# Mutating a nanobody against an actinomycete DNA-binding protein

The target is a DNA-binding protein from Actinomycetes, possibly a single domain of it: MTEDRAAVPPSDLTPRIGKVATRELAHHGYTRYEDLTRATAKELLAIHGVGPTSIRILGEELAERGSGFREG

The starting nanobody, numbered sequentially like the target, is: QVQLQESGGGLVQAGGSLRLSCAASEHNSRIKVVGWFRQAPGKEREFVAAIKRKDGITYYADSVKGRFTISRDNAKRTQYLQMSSLKPEDTAVYYCAAAFFVFDPDNEEFYSYWGQGTQVTVSS

This is the structural model for those sequences.
Amino acid sequence: MTEDRAAVPPSDLTPRIGKVATRELAHHGYTRYEDLTRATAKELLAIHGVGPTSIRILGEELAERGSGFREG
Amino acid sequence: QVQLQESGGGLVQAGGSLRLSCAASEHNSRIKVVGWFRQAPGKEREFVAAIKRKDGITYYADSVKGRFTISRDNAKRTQYLQMSSLKPEDTAVYYCAAAFFVFDPDNEEFYSYWGQGTQVTVSS
Repeated sequence: MTEDRAAVPPSDLTPRIGKVATRELAHHGYTRYEDLTRATAKELLAIHGVGPTSIRILGEELAERGSGFREG
Repeated sequence: QVQLQESGGGLVQAGGSLRLSCAASEHNSRIKVVGWFRQAPGKEREFVAAIKRKDGITYYADSVKGRFTISRDNAKRTQYLQMSSLKPEDTAVYYCAAAFFVFDPDNEEFYSYWGQGTQVTVSS
């Protein structure tokens, strides 16, 4: 058990990405889908605990909301 | 939801040509990449080709460079894989796929929509 779990802000991101990806994204300031539109897929994949499946799922969720990762 | 449907597969002699088509059931402006993958019996699925929607930049597996060409027809929501100089080792089920972002277009894990596949058989 670590302080990181106790200090992590609530996240609006889909639980389909799992607890690790959710926590690591929150630590980097990504807790809302709006936040994801300011990052490229490459930048998010560089976060420890965030892998291809998580990014695919988030890309799908963004597309459903009419948006997407930052292009770059 | 977007559904992808491949067509154009069949039996062809070595050295021959086929054109595969991939039609989307509806327009989705968030799709950024369309790709083709293939799976031969007893082998893992492998990347064939991809095309970026925005700028038309294409990507090919080394095994098909110079023989296959991927293209798009935006008006028809259709992508094509023109296959030439076919070899028996090109025998496989060919799948089209689509992704919502561009990153490593040869990695199938990033593709969200998949067709059901079309068989290509190249006889010697």

All structures and binding outcomes here come from computation rather than experiment.

## 1. Arg30Ser/Lys52Glu

Gain, loss or no change from Arg30Ser/Lys52Glu in the nanobody?

Prediction: Gain. In CDR1, Ser30 still touches target Ala63 but gives up arginine's packing and hydrogen bond with target Gly66. Position 52, in CDR2, has no lasting contact before or after. The contacts do not explain the gain, and neither mutation can be credited alone. This variant becomes the reference, the best design so far, on which further mutations are made.

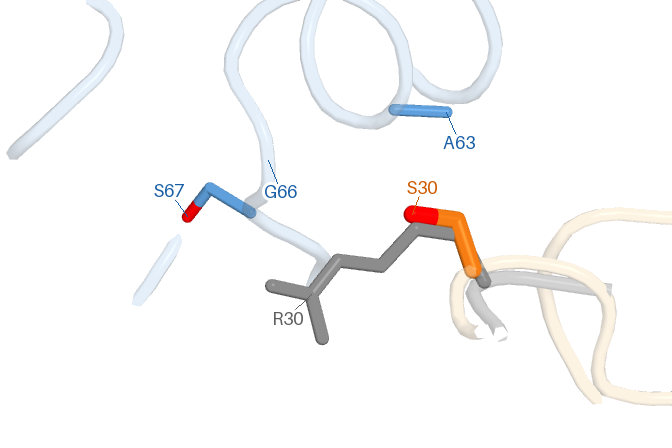
Arg30Ser near target Ala63, Gly66 and Ser67, with the old side chain gray, the new one orange and target residues blue. These views use one predicted model apiece and draw its polar contacts as dashes; the text follows the consensus of the predictions, so the two can differ.

## 2. Phe110Tyr

Compared with the reference, does the Phe110Tyr version bind the target better?

Prediction: No, binding is on a par. Either ring at this CDR3 position rests against target Leu45 and Pro52, so the nonpolar patch seems indifferent to the added hydroxyl. Phe110 stays.

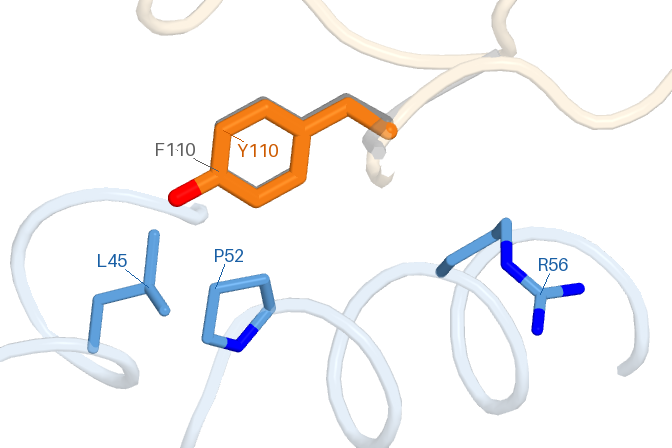
Phe110Tyr with target Leu45, Pro52 and Arg56.

## 3. Phe100Tyr/Glu109Ala

Does Phe100Tyr/Glu109Ala improve binding to the target?

Prediction: No, it makes binding worse. Both positions lie in CDR3. Tyr100 covers the same helical target residues as phenylalanine: Gly59, Glu60 and Ala63. Ala109 keeps the backbone hydrogen bond to target Arg56 but no longer reaches target Pro52. That lost packing is a plausible cause, though neither mutation is tested alone. Both are dropped.

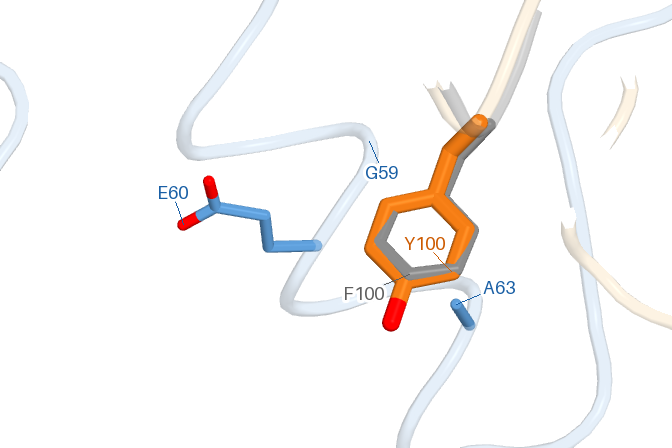
Phe100Tyr against target Gly59, Glu60 and Ala63.

## 4. Lys54Tyr/Glu109Gln

Does Lys54Tyr/Glu109Gln weaken the interaction between binder and target?

Prediction: No, the interaction is essentially unaffected. Gln109 preserves glutamate's contacts with target Pro52 and Arg56, suggesting that length matters more than charge there. The salt bridges from binder Lys54 and Lys32 to Glu71, in a target loop, both disappear, so they may contribute little. The reference stands.

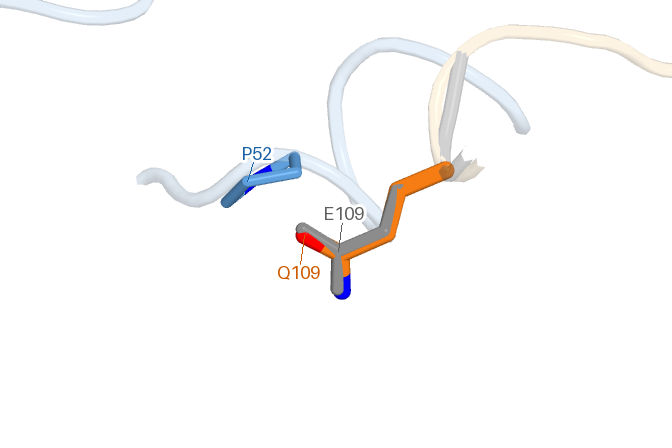
Glu109Gln beside target Pro52.

## 5. Phe101Tyr/Phe103Ile

Gain, loss or no change from Phe101Tyr/Phe103Ile?

Prediction: A large loss. In CDR3, Tyr101 remains among target Ala41, Ile55, Arg56 and Phe69, and adds a hydrogen bond to the Arg56 backbone. Ile103 keeps target Leu45 but trades Lys42 for Ala41. A hydroxyl may be costly in the largely nonpolar site around position 101, or isoleucine may replace a flat ring poorly. The variant is discarded.

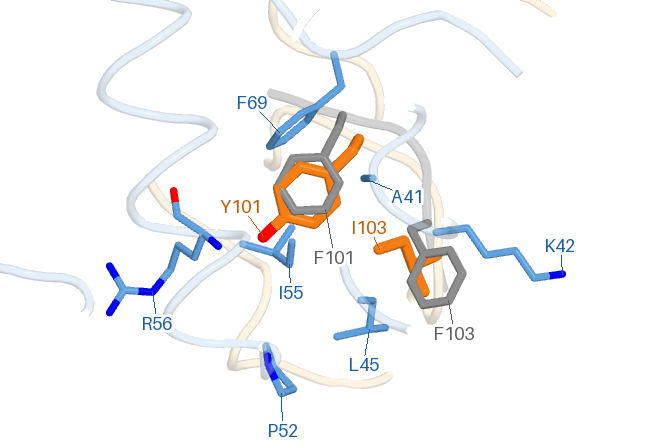
Phe101Tyr/Phe103Ile with target Ala41, Lys42, Leu45, Pro52, Ile55, Arg56 and Phe69.

## 6. Phe100Met/Phe101Trp

Relative to the reference, has binding improved with Phe100Met/Phe101Trp?

Prediction: No, it has declined sharply. The variant cannot be placed reliably on the target, so its contacts are unknown. Methionine removes the ring lying over target Gly59 and Ala63, while tryptophan may be too bulky between target Ile55 and Phe69. Neither is kept.

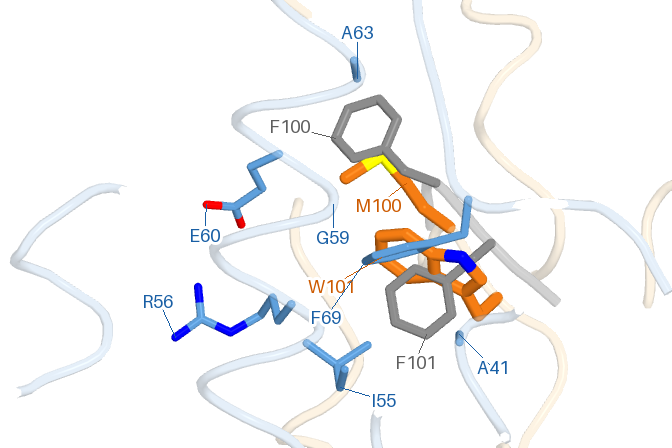
Phe100Met/Phe101Trp with target Ala41, Ile55, Arg56, Gly59, Glu60, Ala63 and Phe69.

## 7. Lys54Arg/Phe100Val/Phe103Ser/Ser112His

Does Lys54Arg/Phe100Val/Phe103Ser/Ser112His improve binding?

Prediction: No, it makes binding far worse, leaving no dependable model of the complex. Arg54 conserves a charge, but two packing rings give way to small side chains, and histidine replaces the CDR3 serine that hydrogen-bonds to target Glu60. The blame cannot be divided, and all four are dropped.

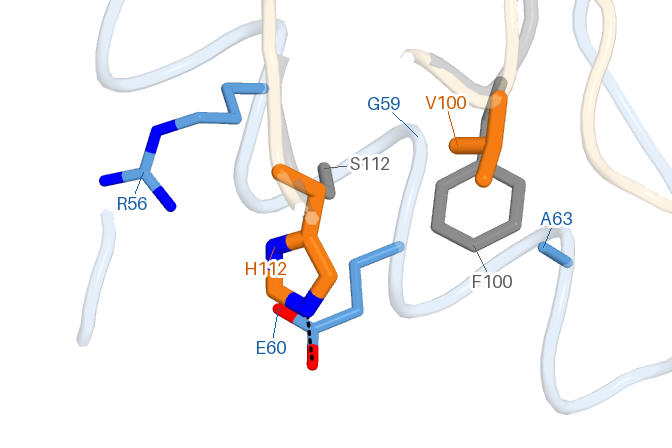
Phe100Val and Ser112His with target Arg56, Gly59, Glu60 and Ala63.

## 8. Phe101Met/Phe103Tyr/Phe110Asp/Tyr111Glu

Does Phe101Met/Phe103Tyr/Phe110Asp/Tyr111Glu weaken the interaction?

Prediction: Yes, severely, and the binder's placement becomes uncertain. Binder Tyr111 only grazes target Arg56 in the reference, whereas Phe101 and Phe110 cover nonpolar surface. Removing those two rings while adding two acids could explain the loss, but no mutation is isolated. The reference is unchanged.

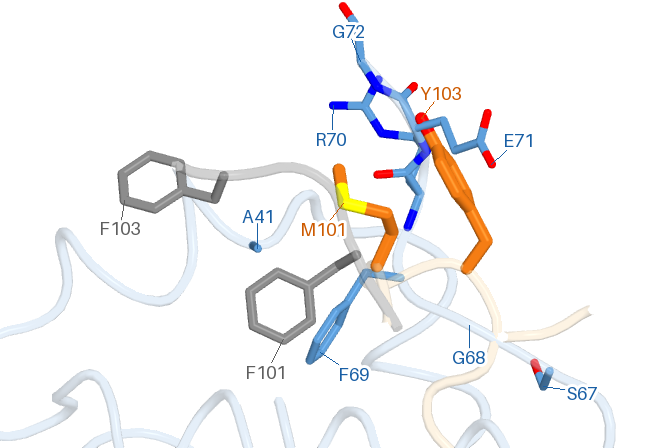
Phe101Met and Phe103Tyr, overlaid on the reference pose, with target Ala41 and Ser67 through Gly72.

## 9. Phe101Leu/Ser112Asp

Gain, loss or no change from Phe101Leu/Ser112Asp?

Prediction: A large loss, with no trustworthy binding arrangement. Leucine is hydrophobic but may underfill phenylalanine's site, and Asp112 would put a negative charge beside target Glu60, where serine makes a hydrogen bond. Either could be responsible, and both are set aside.

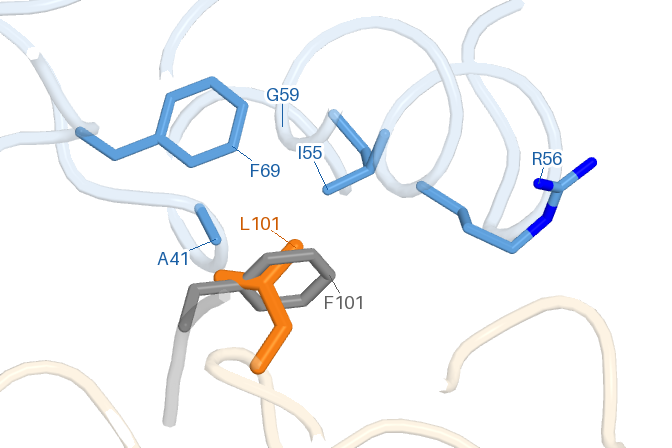
Phe101Leu with target Ala41, Ile55, Arg56, Gly59 and Phe69.

## 10. Ser30Thr/Phe101Tyr/Phe103Val/Ser112Trp

Does the Ser30Thr/Phe101Tyr/Phe103Val/Ser112Trp version bind better than the reference?

Prediction: No, binding falls steeply, and the contacts cannot be read with confidence. Thr30 is a mild change beside target Ala63. As in variant 5, however, a hydroxyl at 101 accompanies a branched side chain at 103, and tryptophan may also crowd target Glu60. None is carried forward.

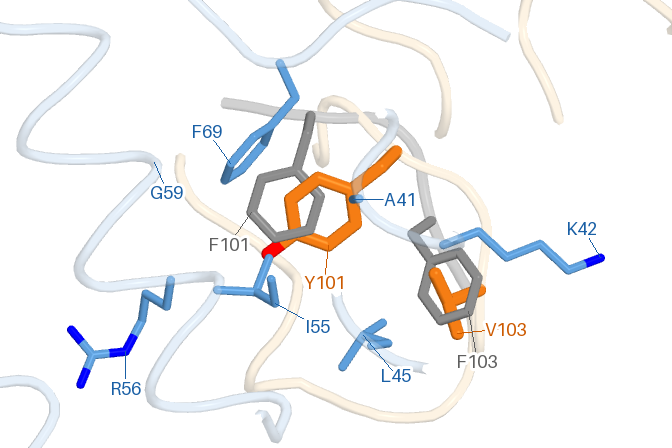
Phe101Tyr and Phe103Val with target Ala41, Lys42, Leu45, Ile55, Arg56, Gly59 and Phe69.

## 11. Phe103Tyr

Does Phe103Tyr improve binding to the target?

Prediction: Yes. Tyrosine lies against target Lys42 and Leu45, just as phenylalanine does, so no new contact explains the gain. A ring with a polar tip may suit a surface shared by leucine and lysine. The loss in variant 8 therefore probably stems from its other mutations. This variant becomes the reference.

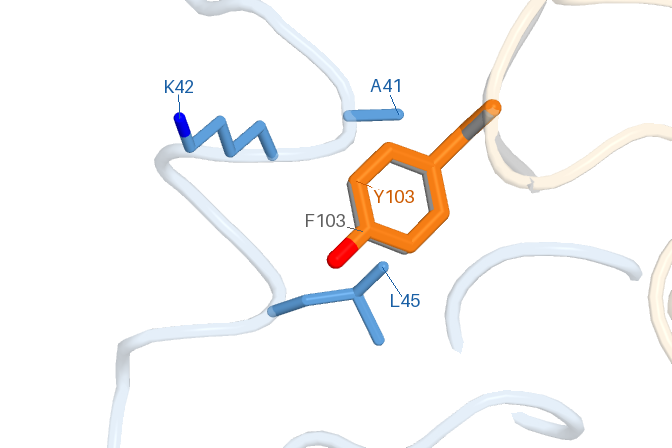
Phe103Tyr beside target Ala41, Lys42 and Leu45.

## 12. Ser29Pro

Does Ser29Pro weaken the interaction?

Prediction: No, it is essentially unaffected. Neither residue at this CDR1 position holds a contact with the target, and the loop appears to tolerate proline's restricted backbone. The reference keeps Ser29.

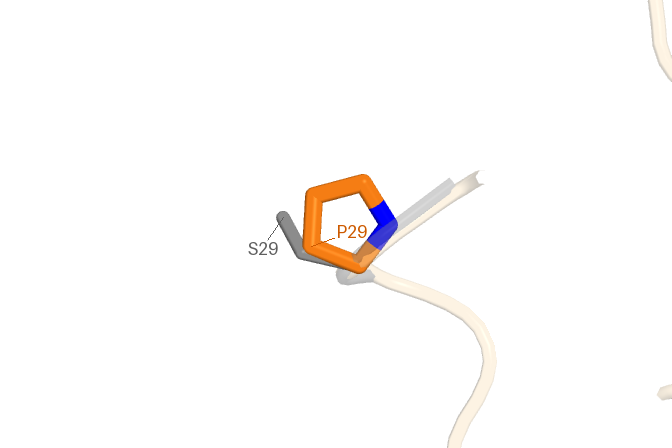
Ser29Pro, with no target residue near enough to be drawn.

## 13. Ser29Pro/Arg53Lys/Ala99Met/Phe100His

Gain, loss or no change from Ser29Pro/Arg53Lys/Ala99Met/Phe100His?

Prediction: Gain. Only His100 consistently touches the target, covering Gly59, Glu60 and Ala63 as phenylalanine does. Its smaller, polar ring may suit the acidic neighbor, but Lys53 in CDR2 or Met99 in CDR3 could act indirectly through loop shape. Pro29 is neutral alone, and the others are not tested separately. All four enter the new reference.

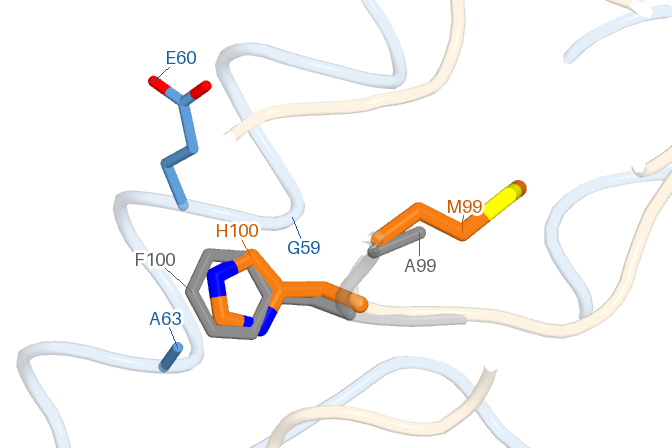
Phe100His and Ala99Met near target Gly59, Glu60 and Ala63.

## 14. Tyr103Arg

Compared with the reference, has binding improved with Tyr103Arg?

Prediction: No, it has declined greatly, and no reliable complex emerges. Arginine removes the ring that covers target Leu45 and would bring a positive charge near target Lys42. Both effects plausibly hurt. Tyr103 stays.

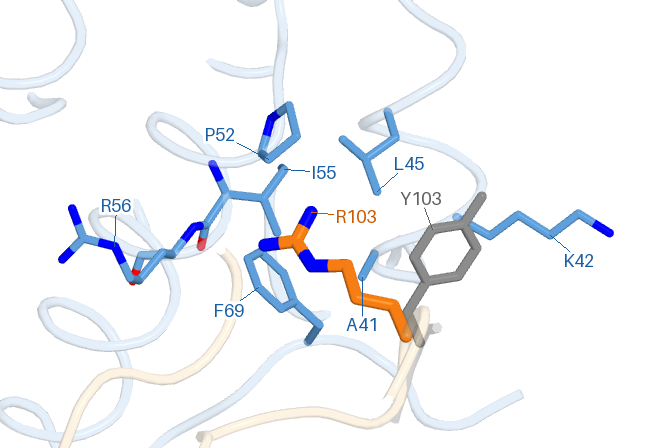
Tyr103Arg, overlaid on the reference pose, with target Ala41, Lys42, Leu45, Pro52, Ile55, Arg56 and Phe69.

## 15. Ser112Gly

Does Ser112Gly improve binding?

Prediction: No, it makes binding much worse, with the binder's position left in doubt. Glycine has no side chain to pack against or hydrogen-bond with target Glu60, and it may loosen CDR3. This single mutation suggests that replacing the serine also hurts variants 7, 9 and 10. Ser112 is retained.

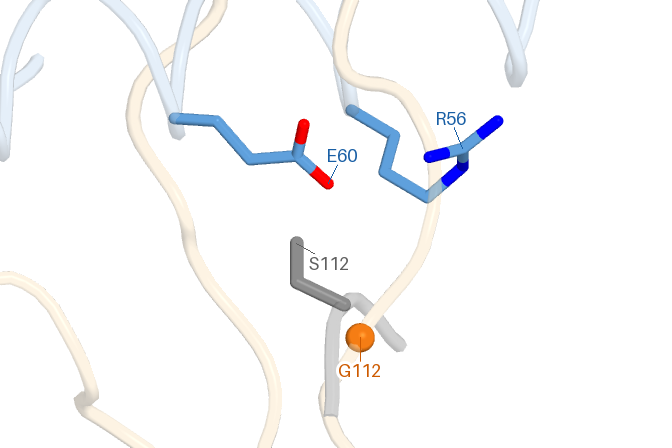
Ser112Gly, overlaid on the reference pose, with target Arg56 and Glu60.

## 16. Phe110Asp

Does Phe110Asp weaken the interaction?

Prediction: Yes, markedly. Aspartate loses target Leu45 and only brushes Pro52 and Arg56. Binder Phe101 and Tyr103 now touch target Pro52, while Ser30 and His100 lose target Ala63 and Lys54 loses its salt bridge. The binder appears to shift once a short, charged group replaces the ring. The mutation is dropped.

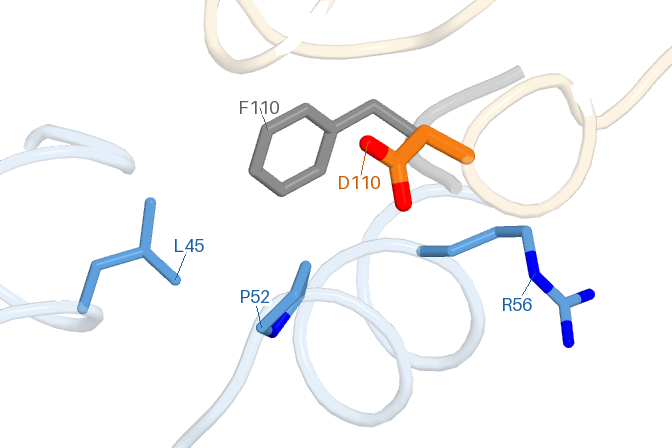
Phe110Asp with target Leu45, Pro52 and Arg56.

## 17. Phe110Glu

Gain, loss or no change from Phe110Glu?

Prediction: A large loss, with no convincing placement on the target. Despite its extra reach, glutamate presumably suits target Leu45 and Pro52 no better than aspartate does. With tyrosine tolerated and both acids strongly disfavored, this patch seems to need an uncharged ring. Phe110 stays.

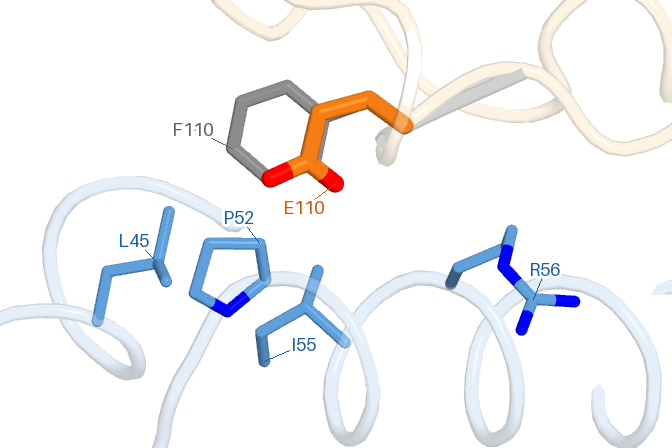
Phe110Glu, overlaid on the reference pose, with target Leu45, Pro52, Ile55 and Arg56.

## What this target wants from a binder

The best design overall is variant 13, which carries Ser29Pro/Arg30Ser/Lys52Glu/Arg53Lys/Ala99Met/Phe100His/Phe103Tyr. It has a confidently modelled interface and is predicted to bind far better than the starting nanobody.

Its sequence is: QVQLQESGGGLVQAGGSLRLSCAASEHNPSIKVVGWFRQAPGKEREFVAAIEKKDGITYYADSVKGRFTISRDNAKRTQYLQMSSLKPEDTAVYYCAAMHFVYDPDNEEFYSYWGQGTQVTVSS

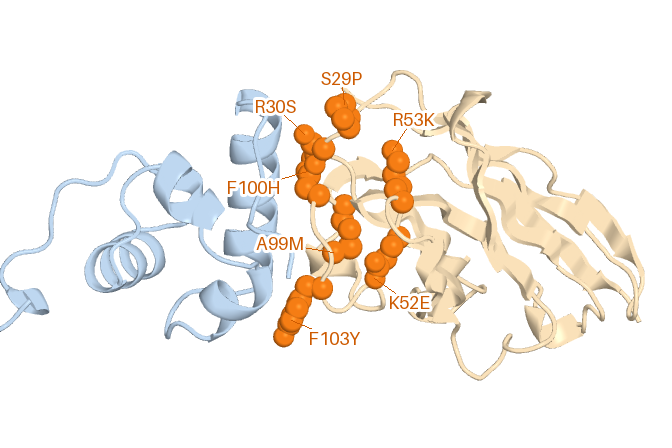
The final complex, with the target pale blue, the binder pale orange and side chains that differ from the start as orange spheres.

The predictions favor a CDR3 that lays aromatic rings across the target's helices. Binder Phe101 sits among target Ala41, Ile55, Arg56 and Phe69. Every variant replacing it fares far worse, though it is never changed alone. Binder position 103 favors tyrosine over phenylalanine against target Lys42 and Leu45, and position 110 accepts either against target Leu45 and Pro52. At position 100, histidine over target Gly59, Glu60 and Ala63 belongs to the best combination, without a separately established benefit.

Beside the rings, the predictions favor a small hydrogen-bonding serine at binder position 112, facing target Glu60. Position 109 appears to suit glutamate or glutamine, both long enough to reach target Pro52. The salt bridges from binder Lys32 and Lys54 to target Glu71 look less important.

The clearest changes to avoid, each predicted to be very costly alone, are arginine at 103, an acid at 110 and glycine at 112. Small or branched side chains in place of the rings also appear only in variants with much weaker predicted binding.